# Side-chain replacements in a nanobody against a HicB-like antitoxin

The target was a bacterial protein containing a HicB-like antitoxin domain.

Target sequence: MKLYHLTAVIWKEGKHYVSKCPELGVASFGSTPEKARAALEEAVALYVANARKLGLLKEIEPALLSEARFTASLDVAVA

Starting nanobody (VHH), numbered sequentially along the chain: EVQLVESGGGLVQPGGSLRLSCAASGFNFILHMMSWVRQAPGKGLEWVATISQAGSITDYVDSVKGRFTISRDNAKKSLYLQMNSLRAEDTAVYYCAKTDGFSPEYLLRYRGQGTLVTVSS

Predicted complex (target, then binder):
């Protein structure tokens, strides 16, 4: 078993919480932030297992193993 | 290329049941949450239900809770909607959708041609 350290970003869309792993582009959802996070963990595990099965793991390993992660807020003025 | 093919629609009396199926191909089905949306005559699209990749999380529009059940079979790359206690208001074309969120953009982008459900006496 190998442990990957990845990011979950969670926001609300209507009554749902949508979760996304930006490193892999995987999204999931739940009725609470914690449920959305847990569903995302399951989805990412499926994604990585599927990539391994198809021989594509090396193509996604840079995203899986990246150590440099940053977040910032943006204030965008639009007309 | 993403292909979604819905089936199982038909004419049914109020109180009846139908089971819709959606066959998926052209994408990695297990990696995506999946939704059912519907469009009643003369109305816009309405989100009906969504299921997570592993099937562990589901949710429904309030008007169908307790009557409809979404499920998936990842080995068969198939999505299902069991519809019980059908009402005239459930009459619509039902679409299977591959989605990454709940905004209209995500719900409309990848959907099939639909299957018609008519609930009438």
């Amino acid at each position: 078993m190998k442990l990957y350290h990845l990011t979950a970003v969670i926001w609300k869309e209507g009554k749902h919480y949508v979760s996304k792993c930006p490193e892999l582009g995987v999204a999931s959802f739940g009725s609470t932030p914690e449920k959305a996070r847990a569903a995302l963990e399951e989805a990412v595990a499926l994604y990585v297992a599927n990539a391994r099965k198809l021989g594509l793991l090396k193509e996604i390993e840079p995203a899986l193993l990246s150590e440099a992660r940053f977040t910032a807020s943006l204030d965008v003025a639009v007309a | 290329e993403v292909q979604l093919v819905e089936s199982g629609g038909g004419l049914v009396q109020p109180g009846g049941s139908l089971r819709l199926s959606c066959a998926a191909s052209g994408f990695n089905f297990i990696l995506h949450m999946m939704s059912w949306v519907r469009q009643a005559p003369g109305k816009g699209l309405e989100w009906v239900a969504t299921i997570s990749q592993a099937g562990s999380i589901t949710d429904y529009v309030d008007s169908v809770k307790g009557r409809f059940t979404i499920s998936r079979d990842n080995a068969k790359k198939s999505l299902y909607l069991q519809m019980n206690s059908l009402r005239a208001e459930d009459t619509a074309v039902y679409y299977c959708a591959k989605t990454d969120g709940f905004s209209p953009e995500y719900l409309l982008r990848y959907r099939g041609q639909g299957t018609l459900v008519t609930v009438s006496s």

All structures and binding outcomes described here were predicted by computation, and none was measured in an assay.

1. The replacement I30T in CDR1 left the modelled interface about level with the starting nanobody, which served as the reference. Isoleucine had rested against target N50, whereas the smaller, more polar threonine only grazed target L46. The contact with this helix residue appeared to be worth little, and the reference kept I30.

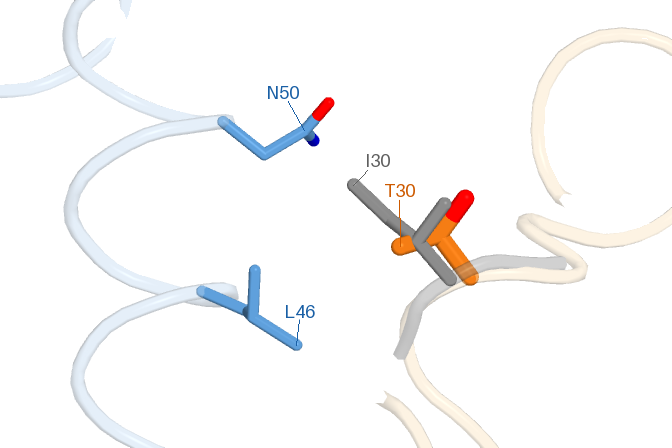
I30T is shown near target L46 and N50, with the old side chain in gray, the new one in orange and target residues in blue. Dashes in these pictures mark polar contacts in a single prediction; a bond that most other predictions lack is treated as absent in the text.

2. With G101D in CDR3, the modelled interface held steady. Glycine had scarcely met target E13, and aspartate put a second negative charge beside it, while binder M33 gained a contact with target A27. The repulsion may have been mild, or offset by the added packing. The replacement was not carried forward.

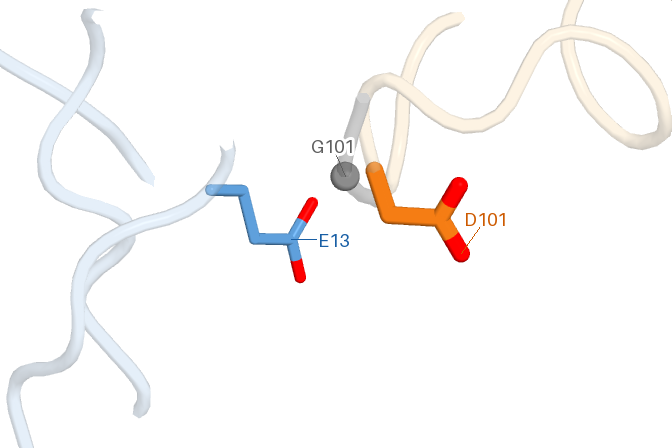
G101D is shown beside target E13.

3. D100V, also in CDR3, made no appreciable difference to the modelled interface. Aspartate had brushed target V18 and A27, and valine found no lasting partner. The backbone hydrogen bond from binder S103 to target E13 disappeared too, which suggested that neither it nor the aspartate was essential. The reference stood.

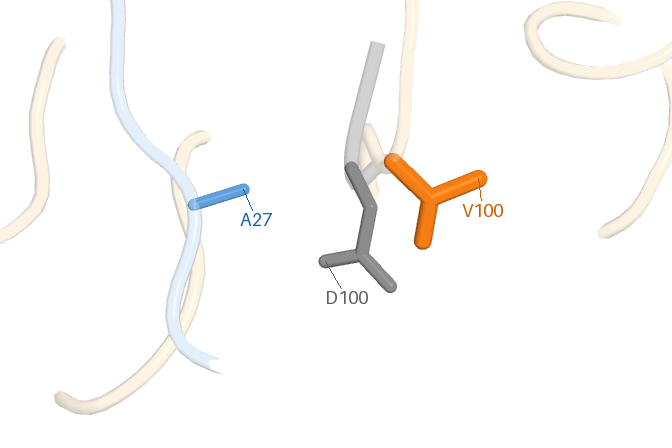
D100V is shown with target A27.

4. The modelled interface deteriorated with Q53F in CDR2. Glutamine had hydrogen-bonded to target S28 and the backbone of target A27 while leaning on target A43. The new design could not be placed reliably, but a phenyl ring cannot make those bonds, and their loss was a plausible cause. Q53 stayed.

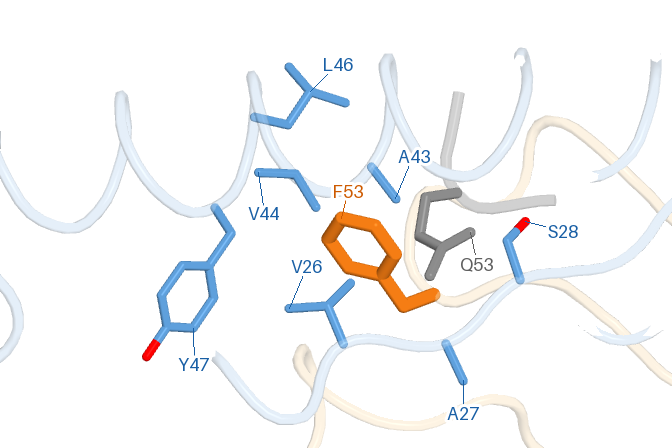
Q53F is shown among target V26, A27, S28, A43, V44, L46 and Y47.

5. M33K in CDR1 caused the modelled interface to deteriorate sharply. Methionine had lain against S28 and F29 on a target strand, and the lysine design had no dependable binding geometry. Both side chains are long and flexible, so the likely problem was the cost of burying a charge beside an aromatic ring. The reference kept methionine.

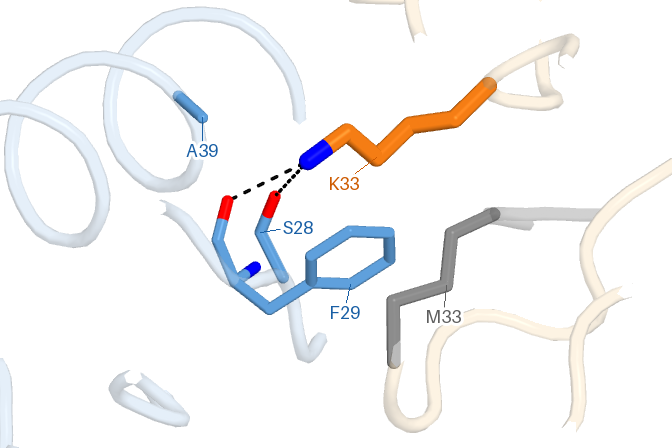
M33K is shown with target S28, F29 and A39.

6. G101N and F102T were made together in CDR3, and the modelled interface deteriorated. G101 had contributed little contact, but F102 had covered target H16, V18 and F29 and made a backbone hydrogen bond to target E13. The new arrangement was uncertain. Losing the ring seemed the likelier cause, although this design did not separate the two replacements. Neither was kept.

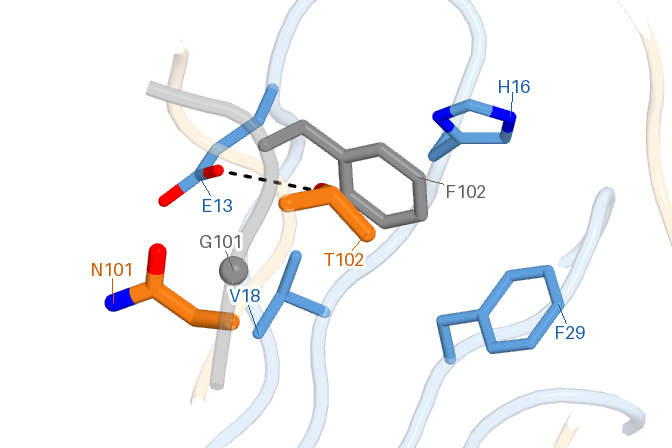
G101N and F102T are shown with target E13, H16, V18 and F29.

7. After T50Y in CDR2, the modelled interface deteriorated severely. The compact threonine had sat directly against target F29, and no trustworthy placement emerged with tyrosine. An aromatic neighbor can invite stacking, but only if there is space for another ring, and here there probably was not. T50 was retained.

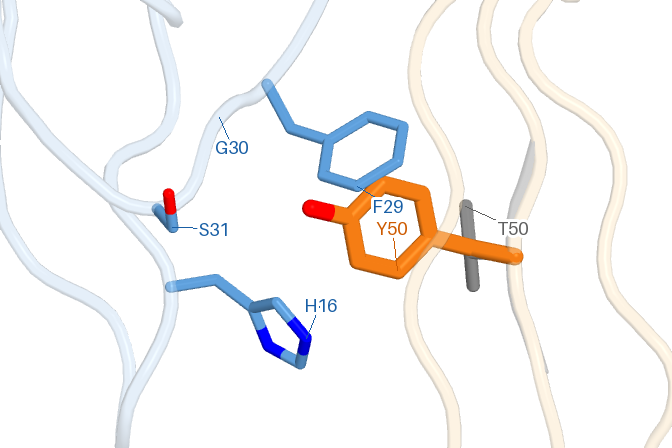
T50Y is shown with the variant laid onto the earlier design's pose, near target H16, F29, G30 and S31.

8. With F102S alone, the modelled interface deteriorated. Serine only skimmed target E13 and V18, where phenylalanine had spanned target H16, V18 and F29, and binder I30 lost its contact with target N50. A small polar side chain apparently could not cover this patch, a reading consistent with design 6. The reference was unchanged.

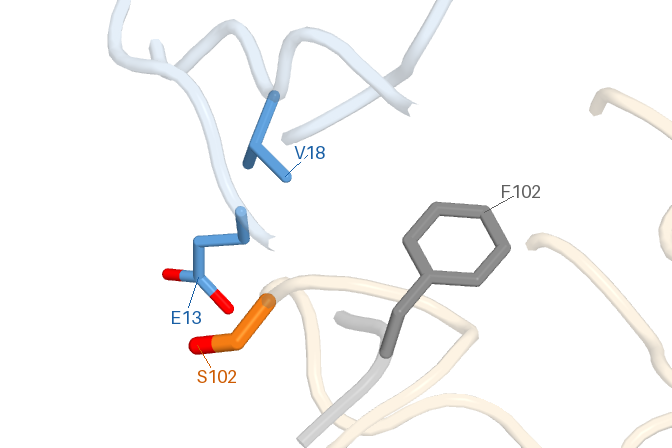
F102S is shown with the old binder laid onto the new pose, beside target E13 and V18.

9. T58I in CDR2 and D100E in CDR3 were made together, and the modelled interface improved. Both positions stayed peripheral, with 58 grazing target F29 and 100 grazing target V18 and A27. Binder M33 gained packing against target A27, while binder I30 lost target N50 and binder S103 lost its backbone hydrogen bond to target E13. These shifts did not clearly explain the gain, and neither replacement could be credited alone. This design became the reference.

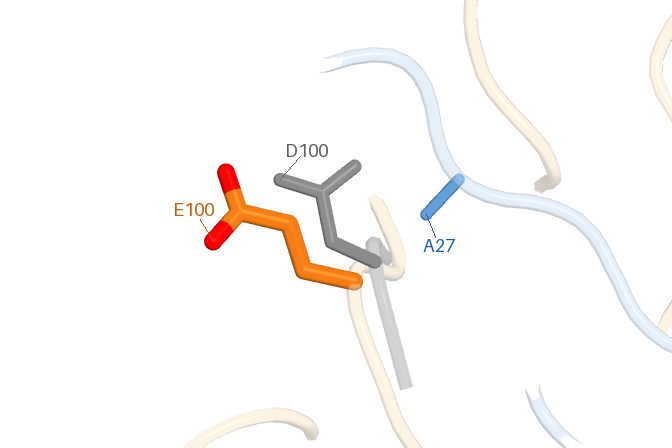
D100E is shown with target A27.

10. Combining S52Y in CDR2 with F102Q in CDR3 made the modelled interface deteriorate greatly. In the reference, S52 lightly touched target S28 and F29, and F102 still covered target H16, V18 and F29. The new complex was too uncertain for its contacts to be read. Crowding at 52, lost aromatic packing at 102, or both could have been responsible, and the pair was dropped.

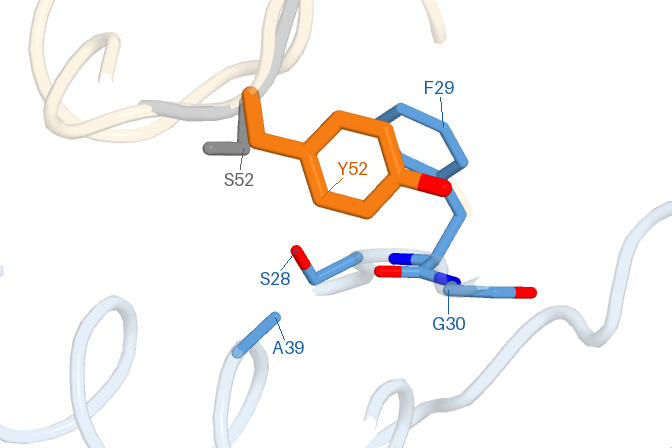
S52Y is shown with the variant laid onto the earlier design's pose, near target S28, F29, G30 and A39.

11. Y106R in CDR3 left the modelled interface essentially as good as before. Tyrosine had had no persistent target contact, whereas arginine formed a salt bridge with target E13, and binder S103 regained its backbone hydrogen bond to that residue. Charged groups give up favorable contacts with water when they pair, which may explain why the bridge brought no net benefit. Y106 stayed.

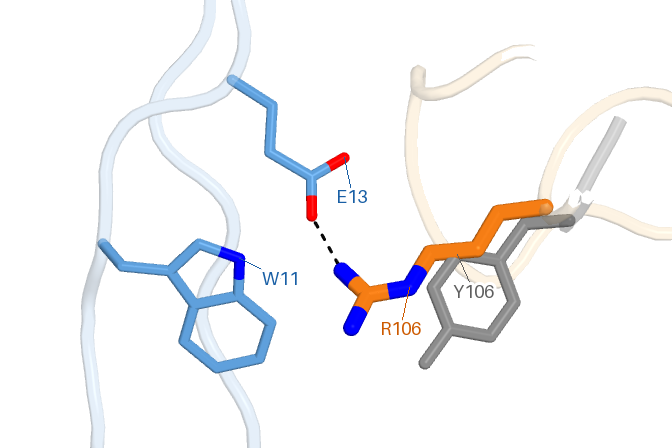
Y106R is shown with target W11 and E13.

12. When D59Q was introduced in CDR2, the modelled interface deteriorated. Glutamine preserved the hydrogen bond and packing with target H16 and added contacts with target F29 and S31, but gave up the salt bridge to target K15. Also lost were the hydrogen bonds from binder N28 to target N50 and from the binder Y60 backbone to target K15, along with the packing of binder A54 against target E42. The negative charge seemed to matter more than the extra packing, so D59 remained.

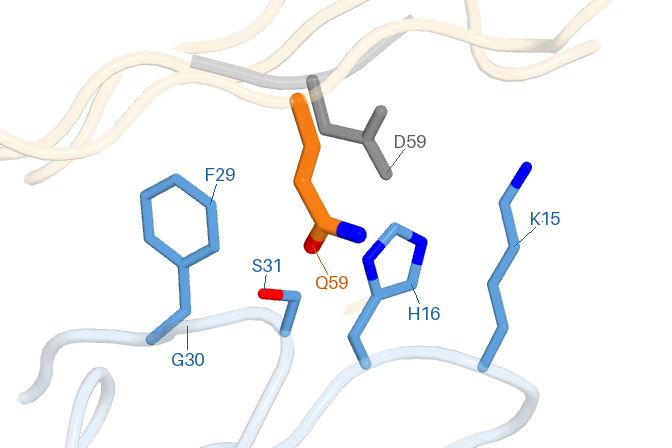
D59Q is shown among target K15, H16, F29, G30 and S31.

13. The modelled interface improved with L31S in CDR1. Serine lay against target Y47 just as leucine had, while binder I30 recovered its contact with target N50 and binder S103 its backbone hydrogen bond to target E13. The smaller side chain may have let the loop settle more comfortably against the target helix. L31S joined T58I and D100E in the reference.

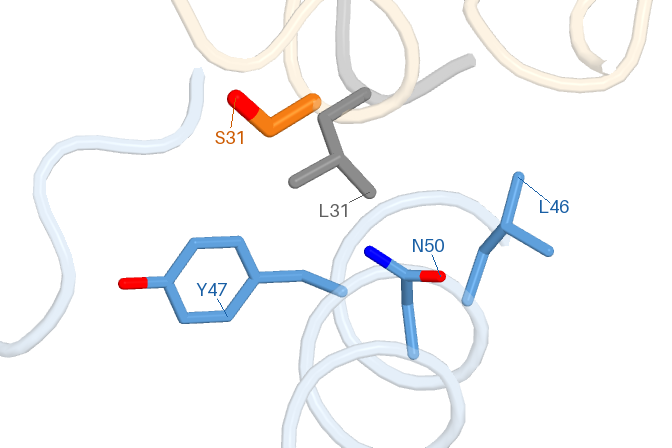
L31S is shown with target L46, Y47 and N50.

14. The CDR3 pair G101D and Y106F neither improved nor worsened the modelled interface appreciably. Aspartate pressed against target E13 and V18, which glycine had only brushed, but again brought like charges together. Phenylalanine lost the faint contact that tyrosine had made with target E13, and binder S103 lost its backbone bond there. Gains and losses may have cancelled, and neither replacement was adopted.

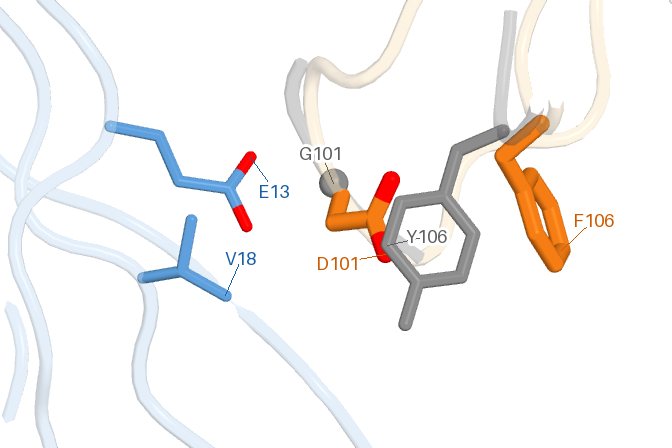
G101D and Y106F are shown with target E13 and V18.

15. S52Y, this time alone, made the modelled interface deteriorate steeply. Serine had been just within reach of target S28 and F29, and the tyrosine design had no well-defined position on the target. This replacement was therefore damaging even without F102Q. A residue with little contact can still occupy a tight space, as S52 probably did, and it was kept.

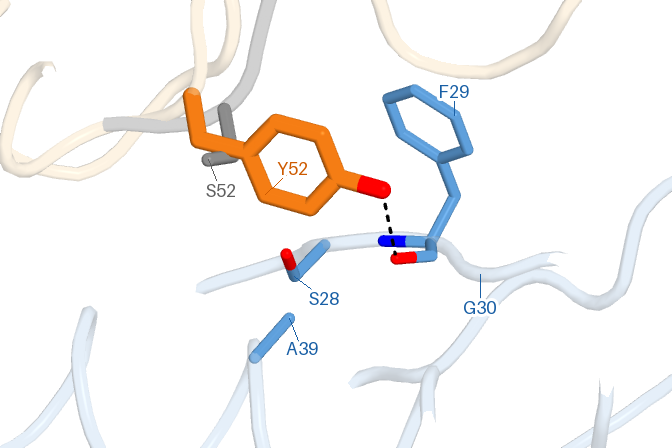
S52Y is shown with target S28, F29, G30 and A39.

16. With I57V in CDR2, the modelled interface improved. Both side chains rested on target F29, so the contacts did not reveal why. Valine keeps the branched, hydrophobic character of isoleucine with one carbon fewer, and it may have fitted more easily beside the ring. I57V was carried into the reference.

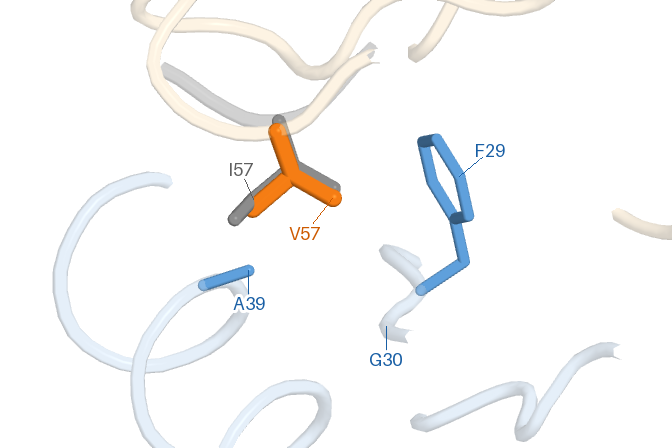
I57V is shown with target F29, G30 and A39.

17. S52F led to a large deterioration of the modelled interface. The light contacts of serine with target S28 and F29 gave way to a complex that could not be modelled with confidence. Since phenylalanine lacks the hydroxyl of tyrosine and fared similarly, ring bulk was the likely fault in both. The reference retained S52.

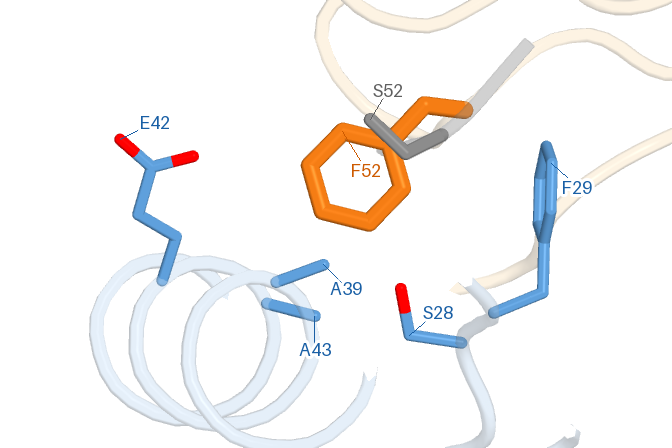
S52F is shown among target S28, F29, A39, E42 and A43.

18. Q53S in CDR2 was paired with F102S in CDR3, and the modelled interface deteriorated heavily. Serine 53 lacked the hydrogen bonds to target A27 and S28 and merely grazed target A43 and L46. Serine 102 gave up the aromatic packing and kept only a faint touch on target E13. The drop exceeded that of F102S alone, hinting that both losses counted, although the references differed. Both replacements were discarded.

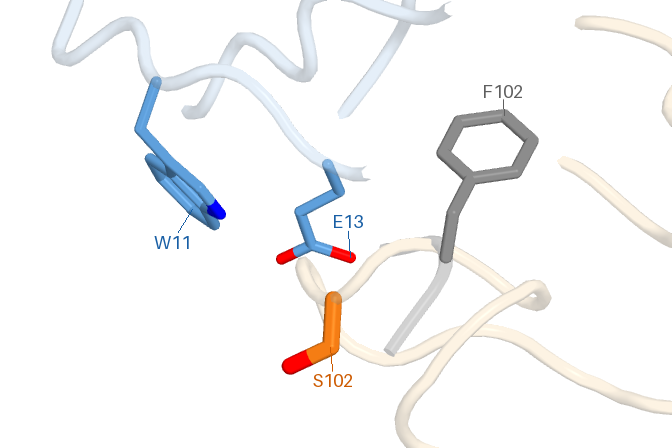
F102S is shown with the old binder laid onto the new pose, beside target W11 and E13.

19. The modelled interface deteriorated sharply with I51D in CDR2. Isoleucine had hardly reached target F29, and aspartate made no stable target contact. Binder Q53 lost its hydrogen bond to target S28, and a new salt bridge between binder E100 and target K20 did not compensate. Position 51 usually points into a nanobody's core, so a charge there may have distorted CDR2 from within. I51 stayed.

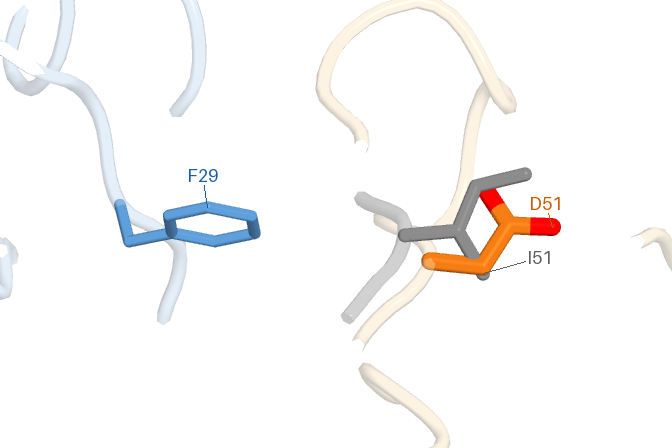
I51D is shown with target F29.

The best design overall was design 16, carrying L31S, I57V, T58I and D100E. Its modelled interface was greatly improved over that of the starting nanobody, and was predicted with moderate confidence.

Final sequence: EVQLVESGGGLVQPGGSLRLSCAASGFNFISHMMSWVRQAPGKGLEWVATISQAGSVIDYVDSVKGRFTISRDNAKKSLYLQMNSLRAEDTAVYYCAKTEGFSPEYLLRYRGQGTLVTVSS

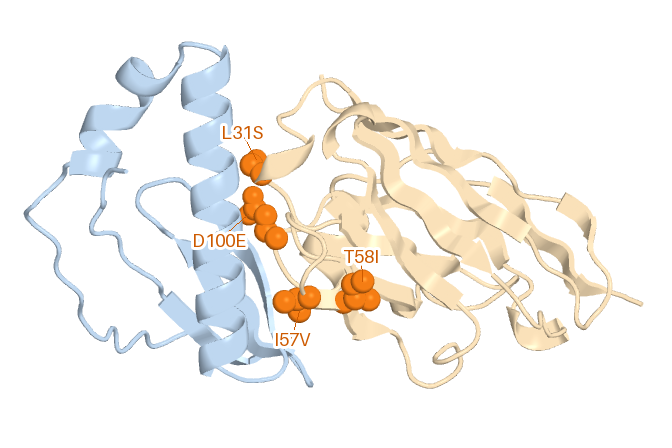
The whole final complex is shown with the target in pale blue, the binder in pale orange and the side chains that differ from the start as orange spheres.

The predictions favored a binder that surrounded target F29 with uncharged side chains: M33, T50, V57 and the aromatic F102, which also covered target H16 and V18. Around that center, they favored glutamine at binder position 53, hydrogen-bonded to target A27 and S28, and an acidic residue at 59, paired with target K15. Binder W47, Y60 and D62 also engaged target K15, and binder A54 and S56 met target E42, but these positions were never varied.

Smaller side chains were preferred at binder positions 31 and 57, and I58 and E100 were favored as a pair. The predictions argued against aromatic rings at 50, 52 or 53, lysine at 33, aspartate at 51, loss of the charge at 59, and polar substitutes for F102. Extra contacts with target E13, even a salt bridge, brought no clear gain in predicted binding. The designs that fared best preserved the central contacts and made modest adjustments around them.